Scientist: The target is an adhesin from an unclassified Pseudomonas, possibly just one domain of it. Our antibody Fv faces a site of strands and loops, rich in arginine and lysine.

The target sequence is MTGQLTSLRKNFDVKNTNGGISARLNAEPYLSNGRPSDNIALIVTFNRKRLTVDAEQVISELDGRLGKRVGLEVAAADIPDGYQPGDYFGSVHMIFEALAP

The starting design is VH: DVQLQESGPSLVKPSQTLSLTCSVTGDSITSDYWSWIRKFPGNRLEYMGFVLYDGSAFYNPSLKSRISITRDTSKNQYYLDLNSVTTEDTATYYCANDDLDYWGQGTLVTVSA VL: DIVLTQSPATLSVTPGNSVSLSCRASQSIDKDLHWYQQKSHESPRLLIKYATTLESGIPSRFSGSGSGTDFTLSINSVETEDFGMYFCQQDYMRPETFGGGTKLEIK

Structure prediction before any mutation:
């Protein structure tokens, strides 16, 4: 039985007249229903790049200077046996840095 | 330049699995998201789903559990499997990047006994 | 799912005249609306992204406007190469959806 990923998407206008933009997660994100064994990992992507706790350039210097509209997507990771019932909560903490020349 | 090309059978019988391949040249498939779209007779377009560079996939709920999109990074290809087809699955199938600015030429698949 | 309603279904025009094609969304989609052209036996071609941004290589006679729920594709001084199908598409929310299309044909 295949699990189907559910995602939330939001598009943003981004610009950095001085250069590119880097991004990272503060911590690995997840949804919790109060039972750690039921935690659902979250996959976070920005400008088609999966974010991790390690900083990565997500907007090139050229795109930053010109401005670009890019997507942020947050999706639940697939779980082979499906998700356990419950009310799930979580937060995603992202850190963006405008890069200097 | 990025180029995409669909390949696979043009005729599939009802209840069988429709299987298509998209070959990508000019870029690595690990650098983007890769999608399948189909166009029915009568010009209705339907976004089917995509696969991430890490192999995770997202599917249009309208296709429920009939669809599978996978990839093979060593061949620079990604794939569509659509199970239990009916004549209503007759369409032109396109592969594309997820921004939908690079498209393959499309391949007509007819589902007929 | 977000429904995109395109009008008119068919638009007949004499080359040299200007036209506007409408796309309406069933809910606000901000400016996350894109326009495609598809000629017979060809794959779709992106014209306008994010309502107003002209894709590289697309003639300046094409322009887009709108936000929220009402969007317009305008073609100033239609040329014979412009005849074909035009689709709008949203990527505000998964699954992405397309409008039903407008056929632009010679009068």
């Amino acid at each position: 039985m295949t699990g189907q990923l559910t995602s939330l998407r939001k598009n943003f206008d981004v610009k950095n007249t001085n250069g590119g933009i880097s991004a990272r997660l503060n911590a690995e994100p997840y949804l919790s229903n109060g039972r750690p064994s039921d935690n659902i990992a979250l996959i976070v992507t920005f400008n088609r790049k999966r974010l991790t706790v390690d900083a990565e350039q997500v907007i090139s210097e050229l795109d930053g200077r010109l401005g670009k509209r890019v997507g942020l997507e947050v999706a639940a990771a697939d779980i082979p046996d499906g998700y356990q019932p419950g009310d799930y909560f979580g937060s995603v903490h992202m850190i963006f840095e405008a890069l200097a020349p | 330049d990025v180029q995409l090309q669909e390949s696979g059978p043009s005729l599939v019988k009802p209840s069988q699995t429709l299987s298509l391949t998209c070959s990508v040249t000019g870029d690595s498939i690990t650098s983007d998201y890769w999608s399948w779209i189909r166009k029915f007779p009568g010009n209705r377009l339907e976004y089917m789903g995509f696969v991430l560079y890490d192999g995770s996939a997202f599917y249009n709920p309208s296709l429920k559990s009939r669809i599978s999109i996978t990839r093979d990074t060593s061949k620079n290809q990604y794939y569509l499997d659509l199970n239990s087809v009916t004549t209503e699955d007759t369409a032109t199938y396109y592969c594309a990047n997820d921004d939908l600015d690079y498209w393959g030429q499309g391949t007509l698949v007819t589902v007929s006994a | 799912d977000i429904v995109l309603t395109q009008s008119p279904a068919t638009l007949s025009v004499t080359p040299g005249n200007s036209v506007s094609l409408s796309c309406r969304a069933s809910q606000s989609i901000d400016k996350d609306l894109h326009w495609y052209q598809q000629k017979s036996h060809e794959s779709p071609r992106l014209l306008i992204k994010y309502a107003t941004t002209l894709e590289s290589g697309i003639p300046s006679r094409f322009s887009g406007s709108g936000s929220g729920t009402d969007f317009t594709l305008s073609i100033n001084s239609v040329e014979t190469e412009d005849f074909g199908m035009y689709f709008c598409q949203q990527d505000y929310m998964r699954p992405e959806t397309f409008g039903g299309g407008t056929k632009l044909e010679i009068k």

Colleague: Numbering is sequential along each chain, and residues without a chain label are the target's. The structures are modeled, so every effect on binding is a prediction, not a measurement.

Scientist: The first step combines light-chain p.Asp30His and p.Tyr92Phe. The aspartate forms salt bridges with target Lys10 and Arg69, while the tyrosine grazes Arg9 and Lys10. In which direction does this push binding?

Colleague: Downward, by prediction, so we keep the starting design. No reliable pose emerges. Losing an acid between two positive side chains is a plausible cause, though either substitution could contribute.

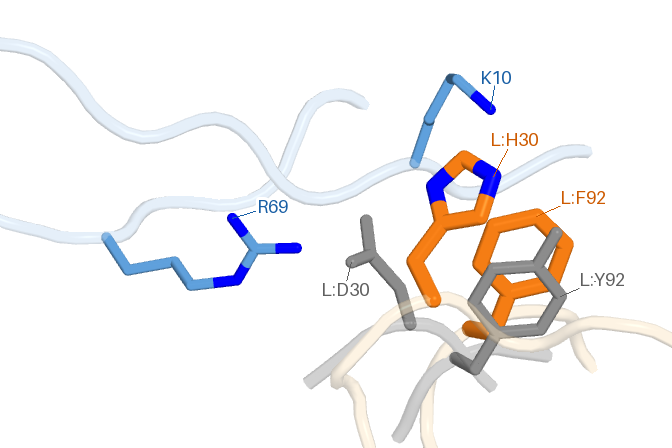
Light-chain p.Asp30His and p.Tyr92Phe near Lys10 and Arg69, with old side chains gray, new ones orange and target residues blue. In every panel, a dashed line is a polar contact in that particular model; some don't hold up in repeat predictions, and the text doesn't count them.

Scientist: Next, light-chain p.Asp30Trp replaces that same acid, and heavy-chain p.Tyr59Gln changes a residue with no steady target contact. Is this version a better binder?

Colleague: No, it is predicted to be poorer, and its placement is uncertain. Tryptophan cannot form salt bridges either, which again suggests that the charge matters.

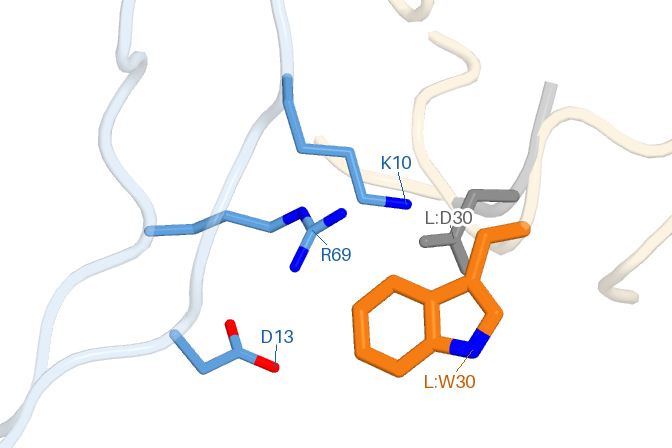
Light-chain p.Asp30Trp with target Lys10, Asp13 and Arg69.

Scientist: Heavy-chain p.Tyr33Trp changes a ring that hydrogen-bonds to Thr45 and rests against Thr45 and Arg48. Heavy-chain p.Asp99Glu lengthens an acid paired with Arg48. Do they damage the interface?

Colleague: No, binding likely benefits, and this becomes the best design so far. The tryptophan covers Thr45 and Arg48 and reaches Glu73. The glutamate lies against Arg48 without the salt bridge, and heavy-chain Asp98 loses its bridge to Arg9. Broader ring packing may outweigh those losses, but the two substitutions aren't tested separately.

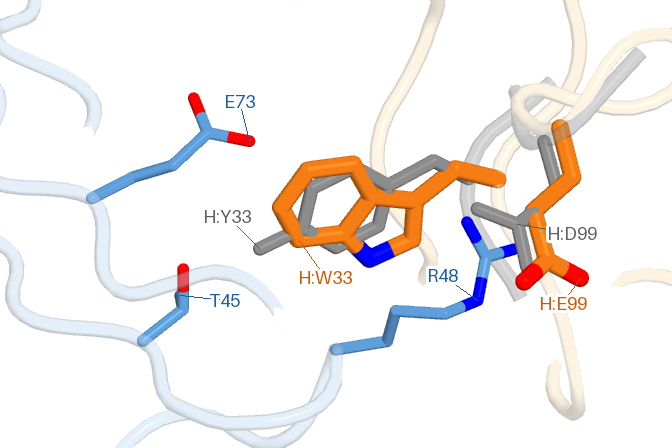
Heavy-chain p.Tyr33Trp and p.Asp99Glu with target Thr45, Arg48 and Glu73.

Scientist: On that design, heavy-chain p.Ala57Ser alters a residue brushing Leu5. Light-chain p.Asp32Asn alters one that packs against and hydrogen-bonds to Asn11 and pairs with Arg69. Which way does binding go?

Colleague: Sharply downward in the prediction, with no dependable pose. Asparagine keeps the shape but drops the charge, so I suspect the Arg69 salt bridge is important.

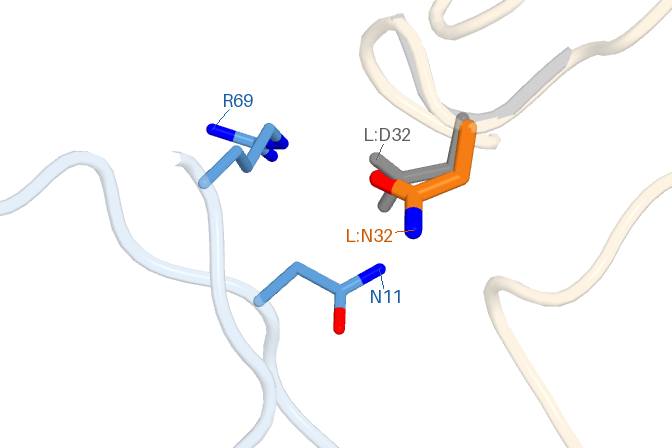
Light-chain p.Asp32Asn, overlaid on the earlier pose, with target Asn11 and Arg69.

Scientist: Heavy-chain Asp98 now bridges to Arg48, which heavy-chain Glu99 also touches. Do p.Asp98Tyr and p.Glu99Tyr there make a better binder?

Colleague: No, a far poorer one is predicted, and it has no clear placement. Two bulky neutral rings probably cannot replace the negative charge that CDR-H3 offers this arginine.

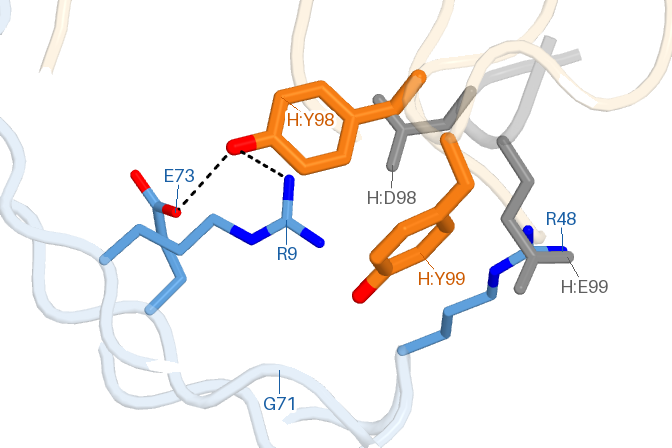
Heavy-chain p.Asp98Tyr and p.Glu99Tyr with target Arg9, Arg48 and Glu73.

Scientist: Heavy-chain p.Ala57Gly removes the methyl near Leu5, and light-chain p.Asp32Tyr replaces the partner of Asn11 and Arg69. Does the interface suffer?

Colleague: Yes, likely severely, and the model finds no convincing arrangement. Tyrosine removes the charge and may crowd the site, while glycine could loosen CDR-H2.

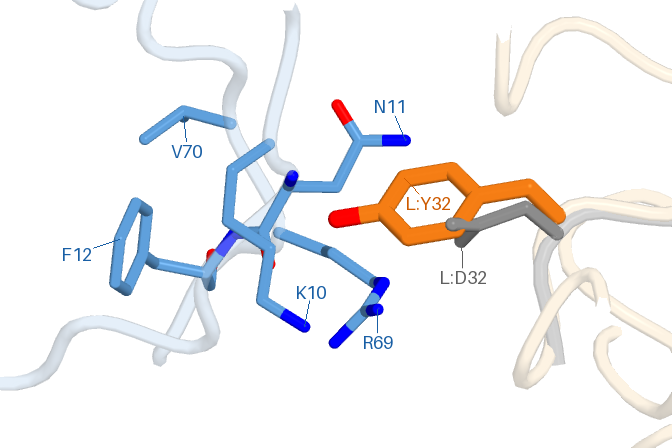
Light-chain p.Asp32Tyr, overlaid on the earlier pose, with target Lys10, Asn11 and Arg69.

Scientist: Light-chain p.Asp32Phe changes that position again, alongside heavy-chain p.Trp33Glu, at the ring covering Thr45, Arg48 and Glu73. Where does that push binding?

Colleague: Far downward, as computed, leaving no pose to trust. Phenylalanine offers neither charge nor side-chain hydrogen bonds, and glutamate gives up a broad surface while bringing an acid near Glu73. Either could be responsible.

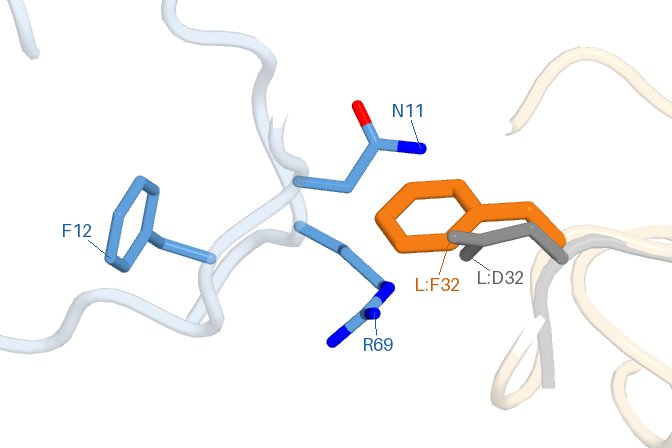
Light-chain p.Asp32Phe, overlaid on the earlier pose, with target Asn11, Phe12 and Arg69.

Scientist: Light-chain Arg94 pairs with Glu73 but sits close to the like-charged Arg9, and heavy-chain Tyr59 skims Gln4. Is light-chain p.Arg94Asp with heavy-chain p.Tyr59Pro a better binder?

Colleague: No, it is expected to be much poorer, with no settled pose. Aspartate might suit Arg9, but it forfeits the bridge to Glu73. Proline may also distort the heavy-chain backbone.

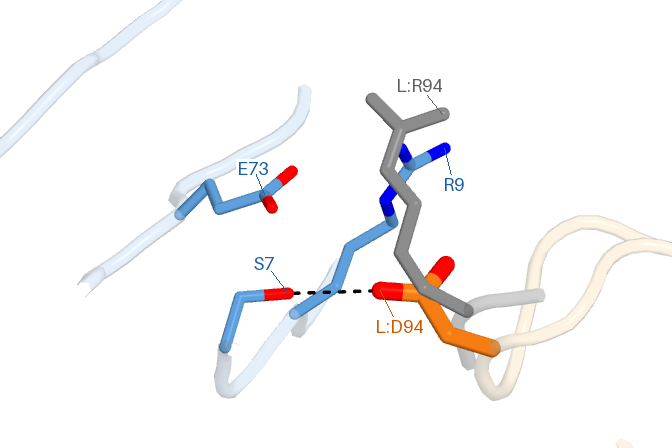
Light-chain p.Arg94Asp with target Ser7, Arg9 and Glu73.

Scientist: Light-chain p.Arg94Ile makes that same position nonpolar, and heavy-chain p.Asp32Ile changes an acid now only brushing Arg48. Is that damaging?

Colleague: Yes, binding likely suffers badly, and the placement is unreliable. Relieving the repulsion with Arg9 seems not to repay the loss of the Glu73 pairing, although the heavy-chain substitution may share the blame.

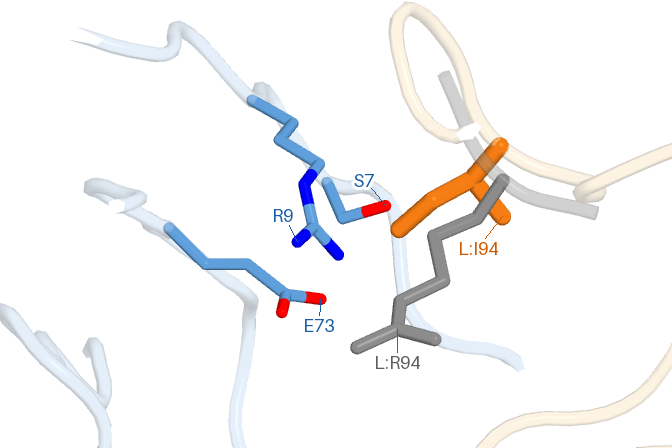
Light-chain p.Arg94Ile with target Ser7, Arg9 and Glu73.

Scientist: Heavy-chain p.Tyr53Gly removes a hydrogen bond to the Arg50 backbone, and heavy-chain p.Ser56Leu enlarges a residue with no lasting contact. In which direction does binding move?

Colleague: Upward, by prediction, giving a new best design so far. The glycine makes no steady contact, but the leucine nestles against Met1, Thr2 and Ile43. Elsewhere, light-chain Tyr50 gains a hydrogen bond to the Arg69 backbone, and light-chain Asp30 loses its Arg69 bridge. Covering a largely nonpolar patch plausibly explains the gain, though the glycine may help too.

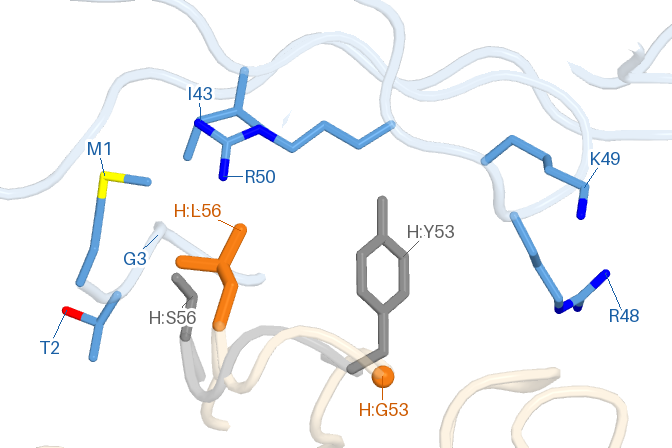
Heavy-chain p.Ser56Leu and p.Tyr53Gly with target Met1, Thr2, Ile43 and Arg50.

Scientist: From there, take heavy-chain p.Phe58His and light-chain p.Pro95Gln. The phenylalanine lies against Gly3, Gln4, Leu5 and Ala75, and the proline against Leu5. Is this a better binder?

Colleague: No, it is predicted to be far poorer and cannot be placed with confidence. Both substitutions make the surroundings of Leu5 more polar, which probably suits a leucine badly.

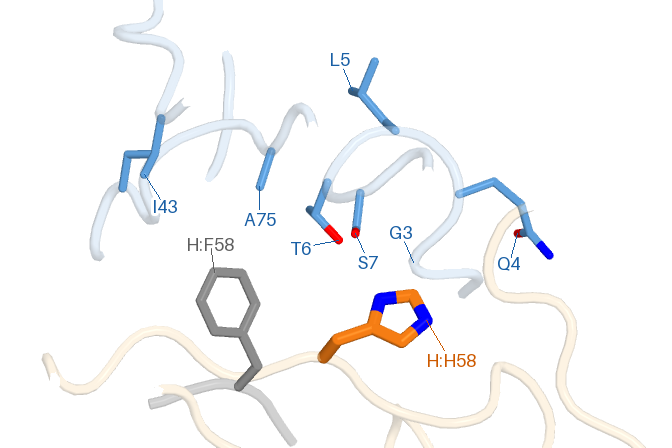
Heavy-chain p.Phe58His with target Gly3, Gln4, Leu5 and Ala75.

Scientist: Heavy-chain p.Trp33Tyr reverts the ring that now covers Thr45 and Arg48 and hydrogen-bonds to the Arg48 backbone. Heavy-chain p.Leu56Glu replaces the contact with Met1, Thr2 and Ile43. Do they harm the interface?

Colleague: Yes, likely a great deal. Tyrosine keeps the packing but lacks that hydrogen bond, and glutamate touches only Ile43. A charge beside a nonpolar patch, together with the smaller ring, could account for it.

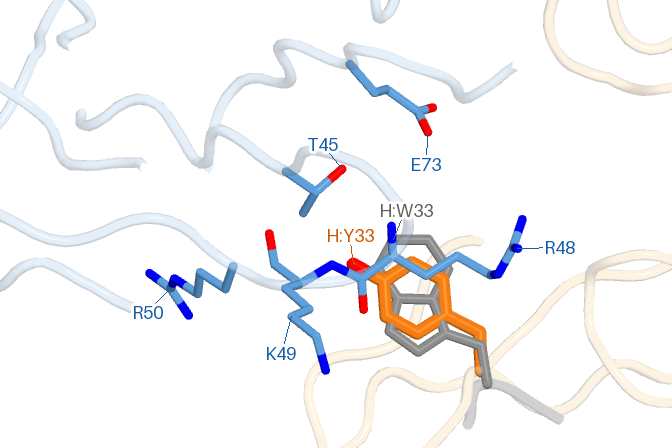
Heavy-chain p.Trp33Tyr with target Thr45, Arg48 and Glu73.

Scientist: Heavy-chain p.Leu56Ser puts serine back at that patch, and light-chain p.Asp30Lys reverses the charge paired with Lys10. Which way does binding go?

Colleague: Steeply downward in the model. The serine only grazes Ile43 and Arg50, the lysine hardly reaches Arg69, and light-chain Tyr50 loses its hydrogen bond. Lost packing and a positive charge near Lys10 probably both hurt.

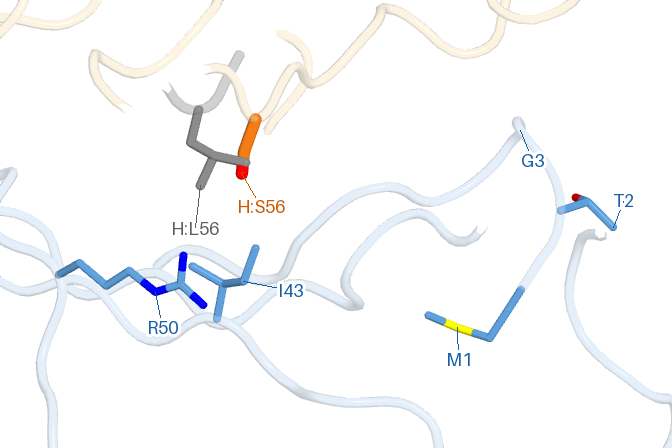
Heavy-chain p.Leu56Ser with target Met1, Thr2, Ile43 and Arg50.

Scientist: Light-chain p.Asp32Asn neutralizes the partner of Asn11 and Arg69. Light-chain p.Arg94Leu replaces the Glu73 partner, which now also leans on Leu5 and Arg9. Is this version better?

Colleague: No, the prediction is much poorer, without a credible pose. Leucine could suit Leu5, but the pair removes two salt bridges, which is probably too costly.

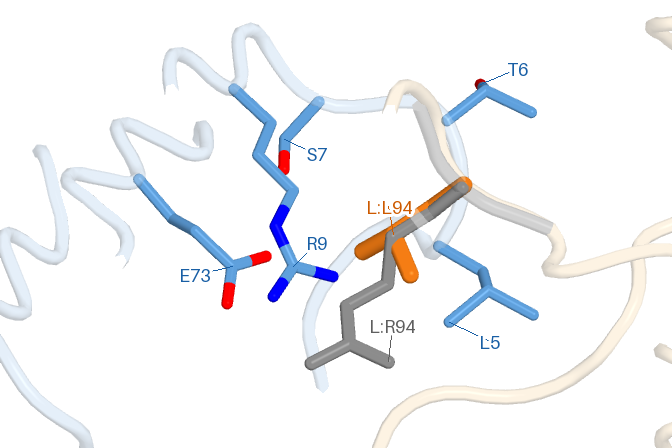
Light-chain p.Arg94Leu, overlaid on the earlier pose, with target Leu5, Arg9 and Glu73.

Scientist: Light-chain Tyr50 rests on Arg69 and hydrogen-bonds to its backbone. Light-chain Asp91 hydrogen-bonds to Asn11 through both side chain and backbone. Do p.Tyr50Trp and p.Asp91Asn there damage the interface?

Colleague: No, they likely benefit binding, and both enter the best design so far. The tryptophan gives up the hydrogen bond but spans Asn11 and Arg69, while the asparagine makes backbone hydrogen bonds with Arg9 and Asn11. Wider packing and the added backbone bond may each contribute.

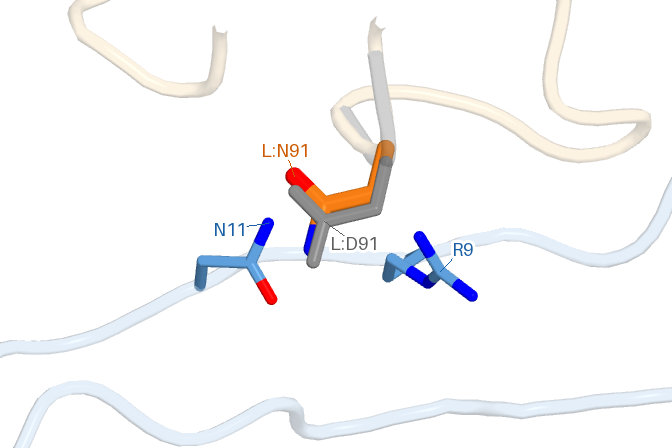
Light-chain p.Asp91Asn with target Arg9 and Asn11.

Scientist: Light-chain p.Asn91Val changes the residue making those backbone bonds, and heavy-chain p.Asp32Asn changes one in faint contact with Arg48. Where do they push binding?

Colleague: Nowhere much; predicted binding stays about level, so neither is kept. Valine retains both backbone bonds, the new asparagine has no steady contact, and heavy-chain Phe58 slips off Leu5. Light-chain position 91 seems to work mainly through its backbone.

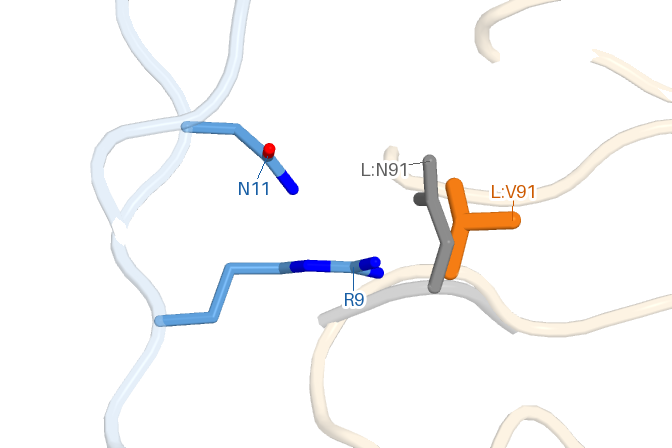
Light-chain p.Asn91Val with target Arg9 and Asn11.

Scientist: Heavy-chain p.Leu56Gly strips the side chain from Met1, Thr2 and Ile43, and light-chain p.Asp32Phe replaces the acid at Asn11 and Arg69. Is that a better binder?

Colleague: No, it is computed to be far poorer, and its pose is unresolved. Each chain probably loses an anchor, nonpolar in one and charged in the other.

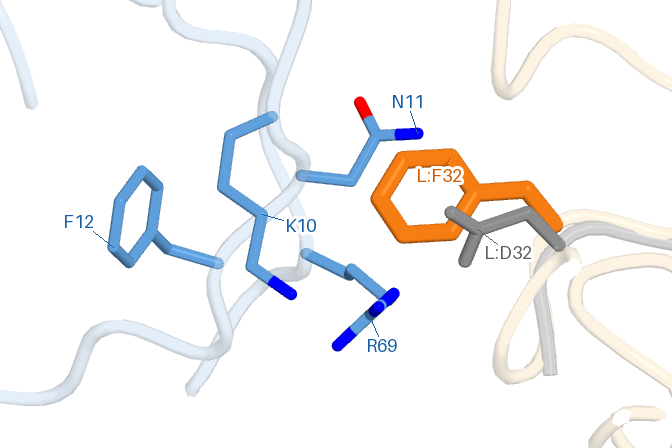
Light-chain p.Asp32Phe, overlaid on the earlier pose, with target Lys10, Asn11 and Arg69.

Scientist: Heavy-chain p.Phe58Ser shrinks the ring on Gly3, Gln4, Leu5 and Ala75. Light-chain p.Arg94Tyr replaces the residue touching Leu5 and Arg9 and pairing with Glu73. Does the interface suffer?

Colleague: Yes, likely heavily. The serine has no stable contact, and the tyrosine merely brushes Ser7 and Arg9. Heavy-chain Phe50 leaves Leu5, heavy-chain Leu56 leaves Thr2, and heavy-chain Trp33 loses its hydrogen bond. Heavy-chain Asp32 gains a bridge to Arg48 and heavy-chain Trp33 reaches Glu73, but that apparently cannot offset the loosened packing and lost Glu73 bridge.

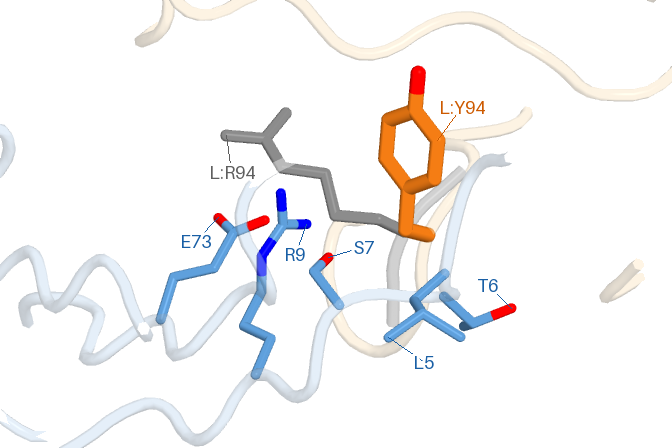
Light-chain p.Arg94Tyr with target Leu5, Ser7, Arg9 and Glu73.

Scientist: Which design comes out best overall?

Colleague: The one carrying heavy-chain p.Tyr33Trp, p.Tyr53Gly, p.Ser56Leu and p.Asp99Glu with light-chain p.Tyr50Trp and p.Asp91Asn. It is predicted to bind far better than the start, with moderate confidence in the modeled interface.

Its sequence is VH: DVQLQESGPSLVKPSQTLSLTCSVTGDSITSDWWSWIRKFPGNRLEYMGFVLGDGLAFYNPSLKSRISITRDTSKNQYYLDLNSVTTEDTATYYCANDELDYWGQGTLVTVSA VL: DIVLTQSPATLSVTPGNSVSLSCRASQSIDKDLHWYQQKSHESPRLLIKWATTLESGIPSRFSGSGSGTDFTLSINSVETEDFGMYFCQQNYMRPETFGGGTKLEIK

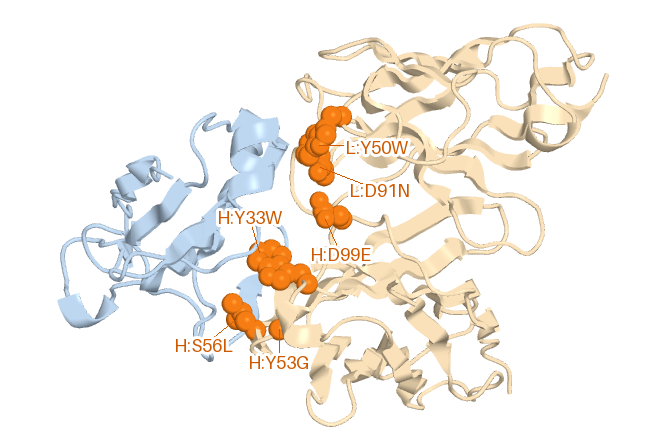
The whole final complex, with the target pale blue, the binder pale orange and side chains that differ from the start as orange spheres.

Scientist: What does this target want from a binder?

Colleague: The predictions favor acids facing its positive side chains: light-chain Asp30 at Lys10, Asp32 at Arg69 and Glu96 at Arg9, and heavy-chain Asp54 at Arg50, with Asp98 and Glu99 both bridging to Arg48 in the final model. Light-chain Arg94 and Lys31 supply the opposite charge for Glu73 and Asp13.

They also favor nonpolar cover, with heavy-chain Leu56 on Met1, Thr2 and Ile43, and heavy-chain Phe58 and light-chain Pro95 around Leu5. Broad tryptophan rings suit heavy-chain position 33 against Arg48 and light-chain position 50 against Arg69. Light-chain position 91 accepts asparagine or valine, with its backbone bonds intact.

They argue against removing the charges at light-chain positions 30, 32 and 94, placing tyrosines at heavy-chain positions 98 and 99, or making heavy-chain positions 56 and 58 small or polar. Since every step pairs two substitutions, each single-position preference remains an inference.